# Substitutions in a minibinder against a tea plant thioredoxin

The target is thioredoxin H-type-like isoform X1 from Camellia sinensis.

Target sequence: MGGSYSDLGLDKSESEADDGSSPITTLKSVKDWDNKVAESKTPQNKNKLIVVDFTASWCIFCKIIAPAVKEYAQKYSNVEFLKIDMTSPQTPFMDVARKYDVRGYPTFIMMKNGESVEKVIGAKDYMCSRINRGESWIPW

Starting binder sequence: PSEEEEIDELEEELEEVPKNPDALDAIRDRVNEMLDKGPPSPETIKRIMRLRRALFELVIERFA

Structure prediction before any mutation:
Amino acid sequence: MGGSYSDLGLDKSESEADDGSSPITTLKSVKDWDNKVAESKTPQNKNKLIVVDFTASWCIFCKIIAPAVKEYAQKYSNVEFLKIDMTSPQTPFMDVARKYDVRGYPTFIMMKNGESVEKVIGAKDYMCSRINRGESWIPW
Amino acid sequence: PSEEEEIDELEEELEEVPKNPDALDAIRDRVNEMLDKGPPSPETIKRIMRLRRALFELVIERFA
């Protein structure tokens, strides 16, 4: 029964072409990030929870949890869901990830009023680090 | 204390979180400690991922 985790990916390998209509906002630039942080500090938004999903498409655990994140984004309409795509090594978001000590994917930062109030780590470095961003996951 | 016994305990404790929200932090810390010991078996990792999904939703509810 080898140490394969392939059943984790196959069971959760649903469509990833659900952008456009999703309540999850994929940030495209650090300027977008700065604007969201500033918006979170306004009197209208200071109590609104923002969930920031640092994710990468080569990470199997990101793929496994993605349907749940989409479900929660629809269920908790009073919560703003942001996605920061770290797939590319040339991502403009490395300094943002470093600020929040993001060491693996997925990592969720819970924010209110421009400040992190909680951090939920979906995987440890050995499970879904940048070093394992190749075509296959090797957990050993 | 085996990985399976610890996961059994965490799953039971998770069911009590609505009655005791402070337990959420302890469950999170114990899951992180298990993962710090190294990669679990494939069966254990599936259970851990289900626990983390449940913890994630409960964290959303706590702060929403």

All structures and effects on binding come from computational prediction, and none is measured.

Trial 1. P40→K in the binder is a probable wash for predicted binding. This loop position only grazes the target, at Y126 as proline and at I138 as lysine, which may explain its indifference. Binder L35 and R52 lose hydrogen bonds to target Y126 and G122 without evident net cost. The starting design remains the baseline.

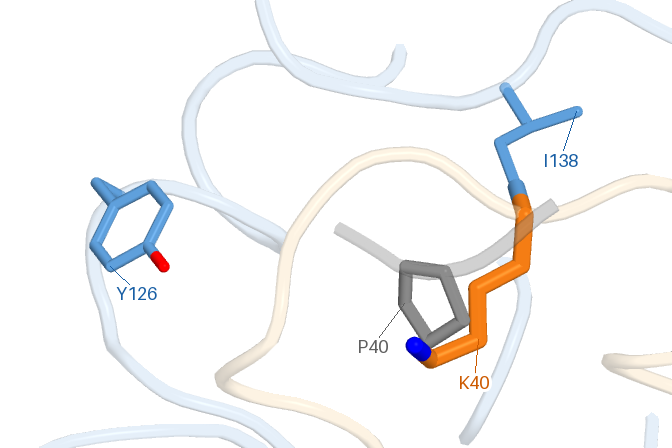
P40→K near target Y126 and I138, with the old side chain gray, the new one orange and target residues blue. The close-ups each come from a single predicted structure, whose polar contacts are dashed; the text follows the consensus of the predictions, so the two can differ.

Trial 2. P40→Q + E57→Y + A64→L is expected to lower affinity sharply. The variant cannot be placed reliably on the target. Binder P40 and A64 are marginal contacts, whereas E57, in helix 3, lies against target Y72 and Y76, hydrogen-bonds to Y76 and forms a salt bridge with K75. Losing that carboxylate is a plausible cause, though it is not tested alone. The baseline stands.

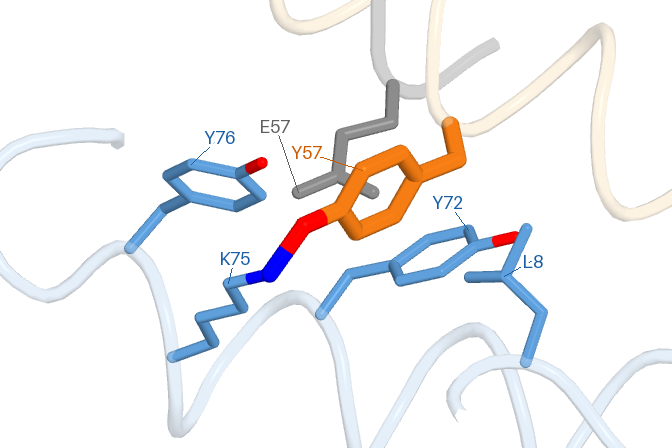
E57→Y with target L8, Y72, K75 and Y76.

Trial 3. For D36→S + E57→V + I60→K, the computed result is much weaker binding. Again no dependable arrangement emerges. The substitutions remove the acids that pair with target K124 and K75, and put a charge where binder I60 sits among target Y72, Y76 and F81. Any of these could be costly, and none is kept.

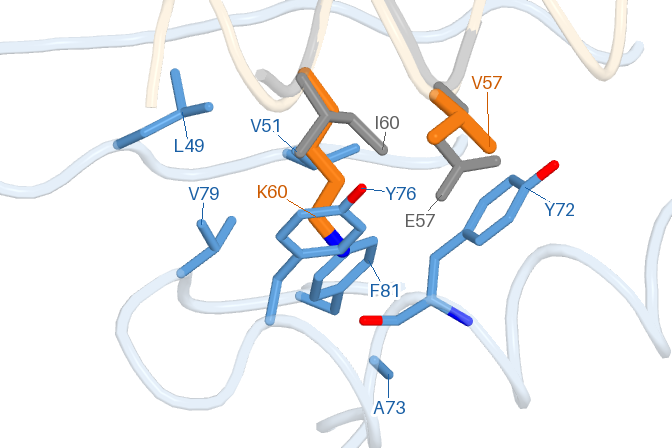
I60→K and E57→V laid onto the earlier pose, with target V51, Y72, Y76 and F81 among the residues drawn.

Trial 4. P39→V + R52→F + F56→L is a probable improvement in predicted binding. In helix 3, binder F52 keeps the arginine's contact with target I121 and G122 but not its hydrogen bonds to their backbone. L56 still meets target Y72 and F108, giving up V51, M110 and V120. In the preceding loop, position 39 moves from target Y126 to W137 and W140. A ring at 52 may suit this largely nonpolar surface better than a charge, but credit cannot be divided. The variant becomes the baseline.

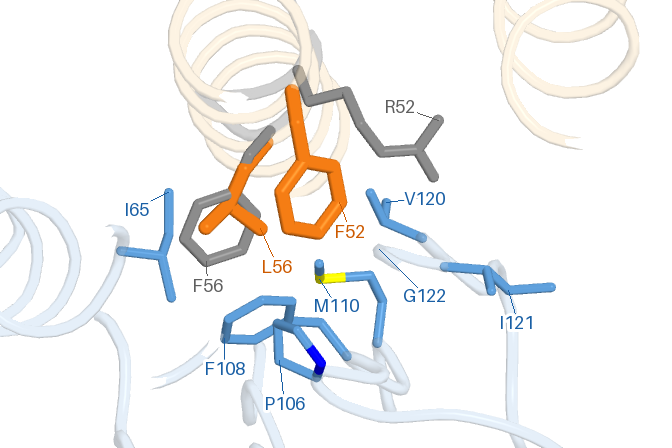
F56→L and R52→F with target residues including F108, M110, I121 and G122.

Trial 5. R28→I + M49→Q + I60→V is expected to lower affinity. The binder settles differently, and its helix 2 loses the salt bridges from R28 to target E118 and from D36 to target K124. Binder Q49 hydrogen-bonds to the backbone of target I64 but misses F61 and I65, which methionine covers. The shorter V60 no longer reaches target V51, Y76 or F81. Lost charge pairing and poorer filling may both contribute. The baseline is unchanged.

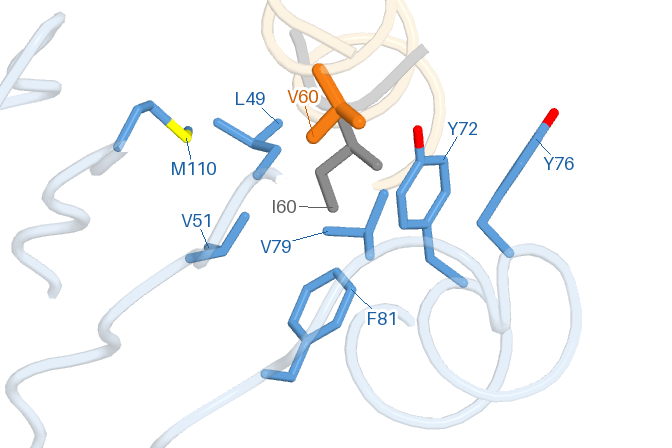
I60→V with target residues including L49, V51, Y72, Y76 and F81.

Trial 6. Much weaker binding is computed for P42→V + E57→M + I60→Q. The complex is too uncertain to assign new contacts. Binder P42 rests only on target S4, so the likelier causes are the lost E57 salt bridge and a polar amide in the hydrophobic site of I60. The variant is dropped.

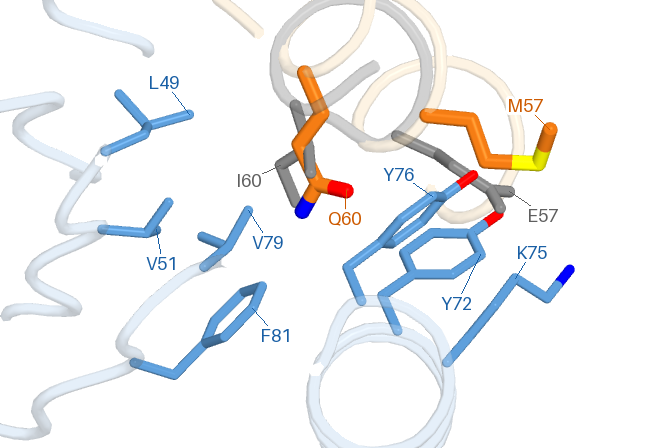
I60→Q and E57→M with target residues including Y72, K75, Y76 and F81.

Trial 7. L35→M + F63→Y + A64→Q brings a probable improvement in modelled binding. Binder Y63 preserves the ring's contacts with target L49, V117 and E118 and adds hydrogen bonds to E118 and the V117 backbone. The terminal Q64 reaches target Y76 and hydrogen-bonds to N78, where alanine makes only glancing contact. M35 engages the target less than leucine does, so the gain more plausibly comes from the C-terminus. All three substitutions enter the baseline.

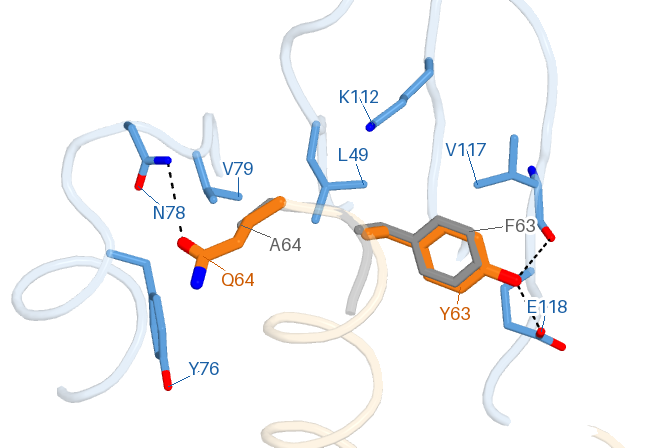
F63→Y and A64→Q with target residues including Y76, N78, V117 and E118.

Trial 8. N32→D + P42→W + Y63→A is expected to reduce affinity. Binder A63 retains target L49 and the backbone hydrogen bond to K112, but loses V117 and E118. W42 gives up the proline's contact with target G3, S4 and Y5. These losses apparently outweigh a new hydrogen bond from binder D32 to the backbone of target K124. The baseline stays.

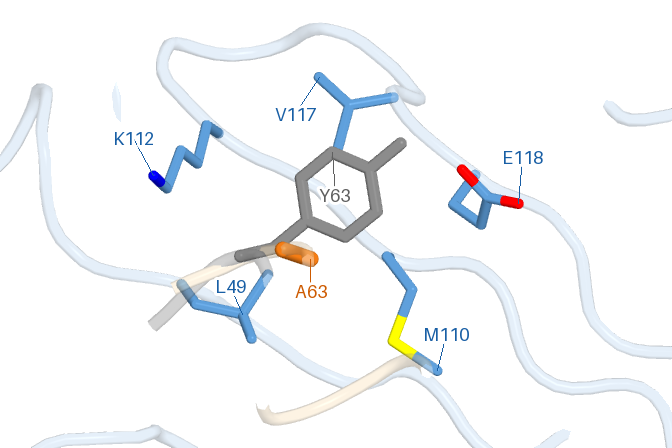
Y63→A with target L49, M110, K112, V117 and E118.

Trial 9. I45→Q is computed to give weaker binding. In helix 3, the binder's isoleucine lies against target Y5 and L8, while glutamine meets W137 and I138 instead. Binder P40 and P42 also lose target Y5, suggesting that this baseline benefits from holding the target's N-terminal segment. I45 is retained.

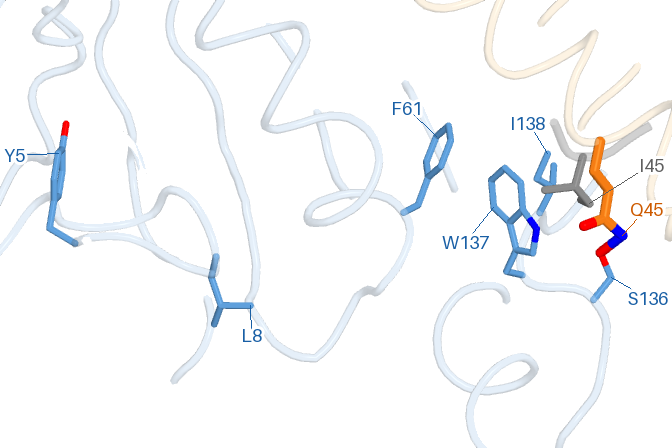
I45→Q with target residues including Y5, L8, W137 and I138.

Trial 10. N32→D + K46→H + Q64→W is a probable impairment of predicted binding. Binder D32 again bonds to the backbone of target K124. W64 covers target Y76, N78 and V79 but forfeits the hydrogen bond to N78. H46 loses the lysine's contact with target L8, and binder P40 and P42 again release target Y5, which may be part of the cost. Nothing is carried forward.

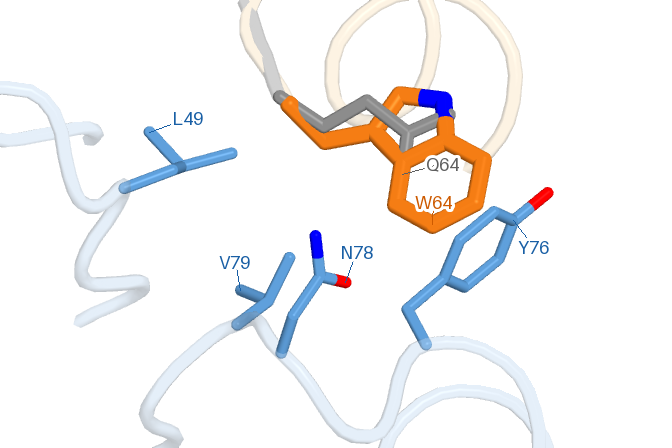
Q64→W with target L49, Y76, N78 and V79.

Trial 11. M34→V + P40→K + M49→P is expected to raise affinity. Neither binder V34 nor K40 contacts the target consistently, and P49 meets target F61 and I64 as methionine does. The binder repositions, however, releasing target Y5 while helix 2 gains contacts from R28, N32 and M35 to target E118, I121 and G122, respectively. The benefit seems indirect, perhaps from proline reshaping helix 3, although no substitution is isolated. This is the new baseline.

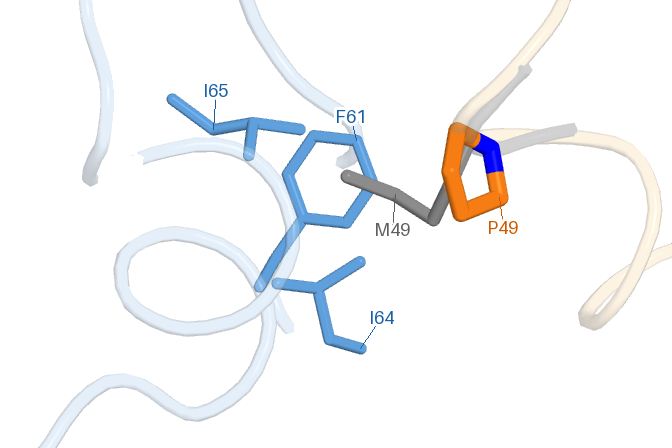
M49→P with target F61, I64 and I65.

Trial 12. Essentially unaltered binding is computed for R53→L. Both binder residues touch target A68 and make a backbone hydrogen bond with Y72, and leucine adds packing against I65 and Y72. The charge thus appears dispensable, and the extra nonpolar contact brings no clear gain. The baseline keeps R53.

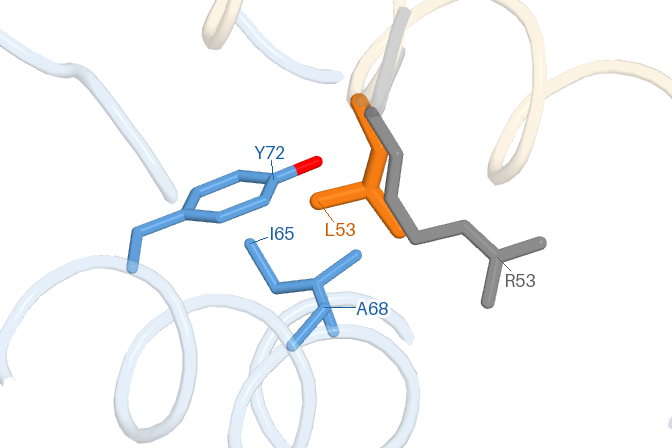
R53→L with target I65, A68 and Y72.

Trial 13. M35→H is a probable impairment of predicted binding, and a large one. Binder M35 now lies along target I121, G122 and A123, with a main-chain hydrogen bond to K124. Histidine trades these for contact with target F61 and a hydrogen bond to the G122 backbone, while binder N32, I48 and F52 also lose contacts. A rigid, polar ring seems to fit this loop poorly. M35 stays.

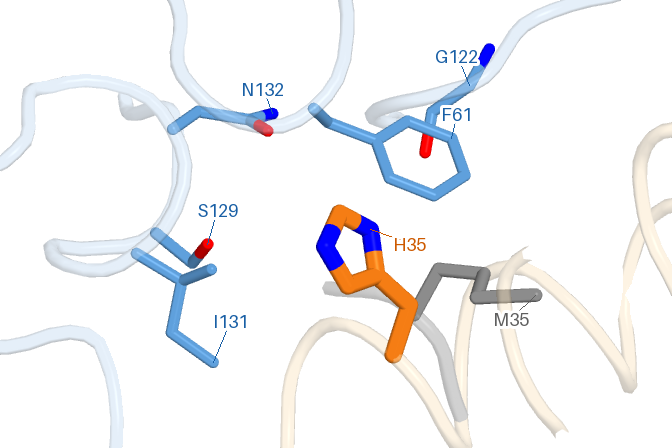
M35→H with the old binder laid onto the new pose, showing target F61, G122, S129, I131 and N132.

Trial 14. L56→P + R62→A + Y63→N is expected to lower affinity greatly. No credible binding mode is found. The variant removes the leucine that meets target Y72 and F108, the R62 salt bridge to target E118, and the ring against target L49 and V117. Proline at 56 may also distort helix 3, even though one is accommodated at 49. The baseline holds.

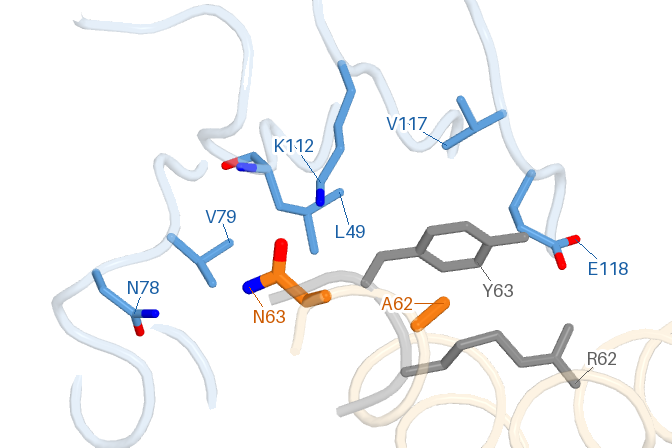
Y63→N and R62→A laid onto the earlier pose, with target L49, K112, V117 and E118 among the residues drawn.

Trial 15. For R28→L + M35→L + I48→V, computed binding is weaker. Binder L28 still touches target E118 but cannot form the salt bridge. L35 keeps target A123 and the main-chain bond to K124, yet loses I121 and G122. V48 keeps target F61 and adds Y126, so the losses in helix 2 are the likelier explanation. The variant is not adopted.

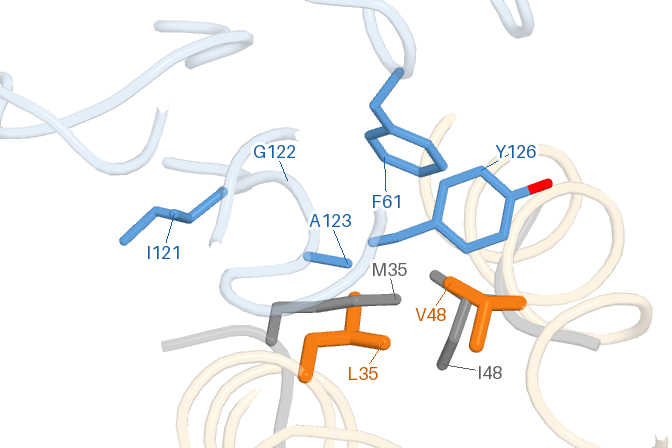
M35→L and I48→V with target F61, I121, G122, A123 and Y126.

Trial 16. D36→S + Y63→F + Q64→I is a probable impairment of modelled binding. Binder S36 loses the salt bridge to target K124, and F63 packs like tyrosine but lacks its hydrogen bond to target E118. Binder M35 also loses its main-chain bond to K124. New nonpolar contacts, including isoleucine 64 with target L49, apparently do not compensate. The baseline is retained.

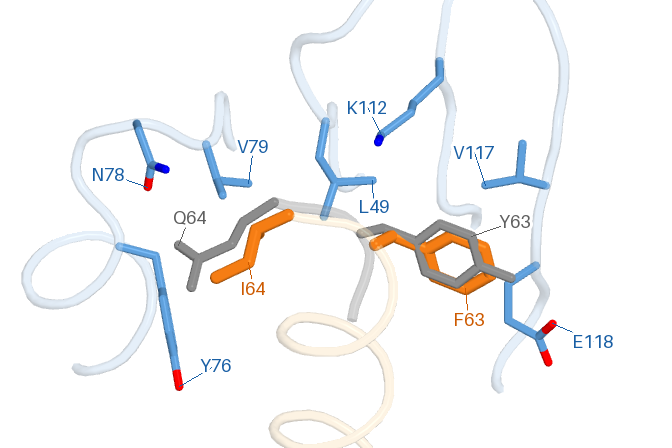
Y63→F and Q64→I with target residues including L49, Y76, V117 and E118.

Trial 17. I45→Q, applied to the current baseline, is expected to raise affinity. Unlike in trial 9, the isoleucine has no persistent target contact to lose, and glutamine gains one with target M127. Binder M35 adds target F61 and F52 adds P106, although F52 leaves I121 and V59 leaves V120. The reversal probably reflects the repositioning in trial 11. Q45 joins the baseline.

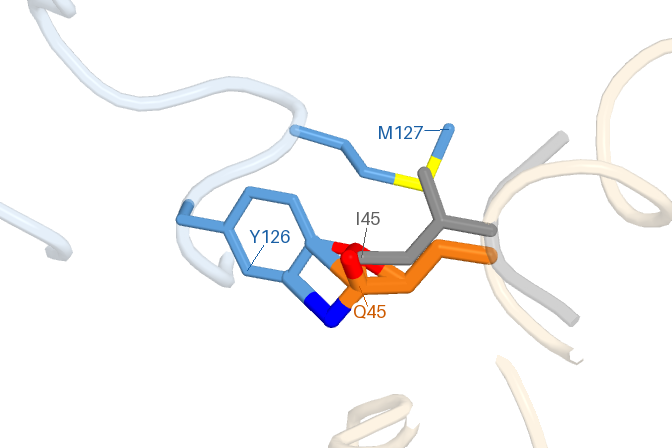
I45→Q with target Y126 and M127.

Trial 18. Weaker binding is computed for L14→V + R30→M + K46→R. None of these positions, one in each binder helix, touches the target consistently before or after. Binder R62 loses its salt bridge to target E118 and M35 loses target I121, but the contacts do not explain why. The baseline stands.

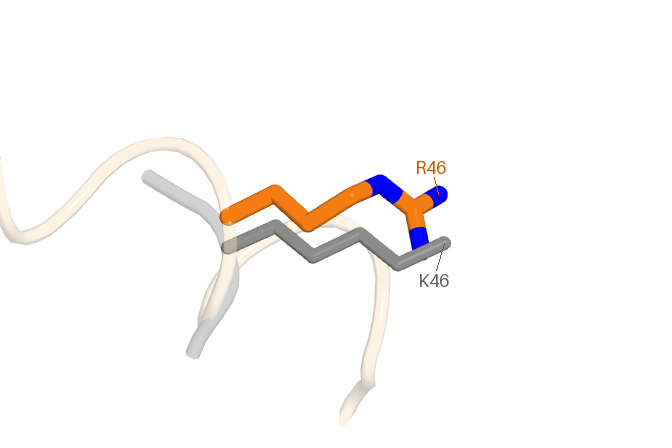
K46→R, with no target residue close enough to be drawn.

Trial 19. R28→Y + Q45→F + F52→Y is a probable impairment of predicted binding. Binder Y52 adds hydrogen bonds to the backbone of target P106, V120 and I121, and F45 adds contact with target W137. Y28 hydrogen-bonds to target E118 and K119 but gives up the salt bridge, while binder N32 loses its bonds to the backbone of target K119 and I121. The new bonds may merely replace existing ones, at the cost of burying a hydroxyl. The variant is not kept.

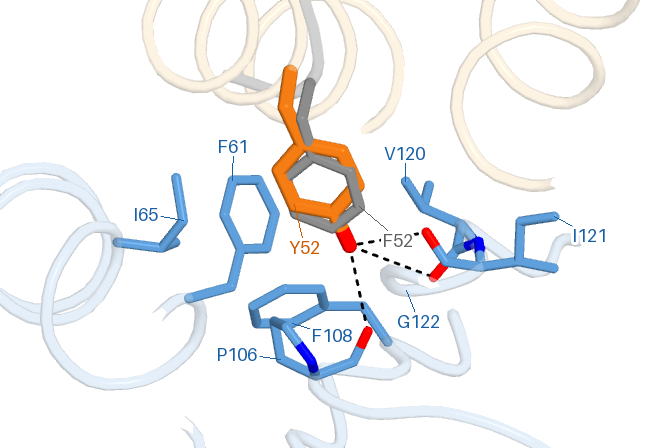
F52→Y with target F61, I65, P106, F108, V120, I121 and G122.

The best design is that of trial 17, with a confidently modelled interface and far better predicted binding than the start. It carries M34→V + L35→M + P39→V + P40→K + I45→Q + M49→P + R52→F + F56→L + F63→Y + A64→Q.

Final binder sequence: PSEEEEIDELEEELEEVPKNPDALDAIRDRVNEVMDKGVKSPETQKRIPRLFRALLELVIERYQ

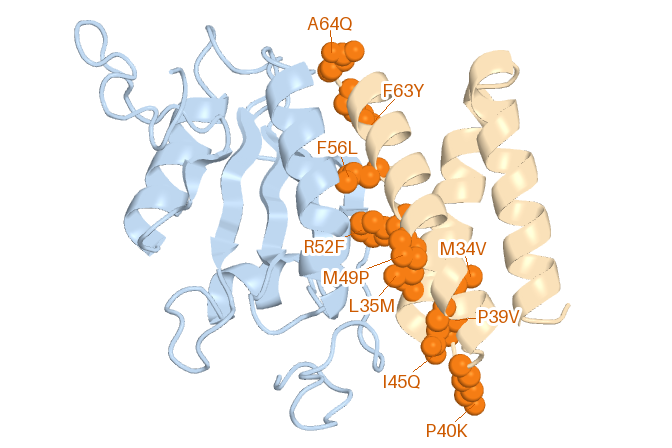
The final complex, with the target pale blue, the binder pale orange and side chains that differ from the start as orange spheres.

The predictions favor a nonpolar face on binder helix 3: phenylalanine at 52 against target F61, I65, P106, F108 and V120, leucine at 56 against Y72 and F108, and isoleucine at 60 against Y72, Y76 and F81. Around it, they favor an acid at 57 for target K75 and a tyrosine at 63, whose ring covers target L49 and V117 while it hydrogen-bonds to E118. On helix 2, they favor arginine at 28 for target E118, asparagine at 32 for the backbone of target K119 and I121, methionine at 35 along target I121 to A123, and an acid at 36 for target K124. Binder position 53 accepts arginine or leucine, and glutamine at 45 helps only where isoleucine has no contact to lose.

The predictions disfavor histidine at 35, polar or smaller residues at 60, loss of the ring at 63, and removal of the salt bridges. Apart from those at 35, 45 and 53, these preferences rest on combined substitutions and are less certain. Added contacts alone do not ensure better predicted binding.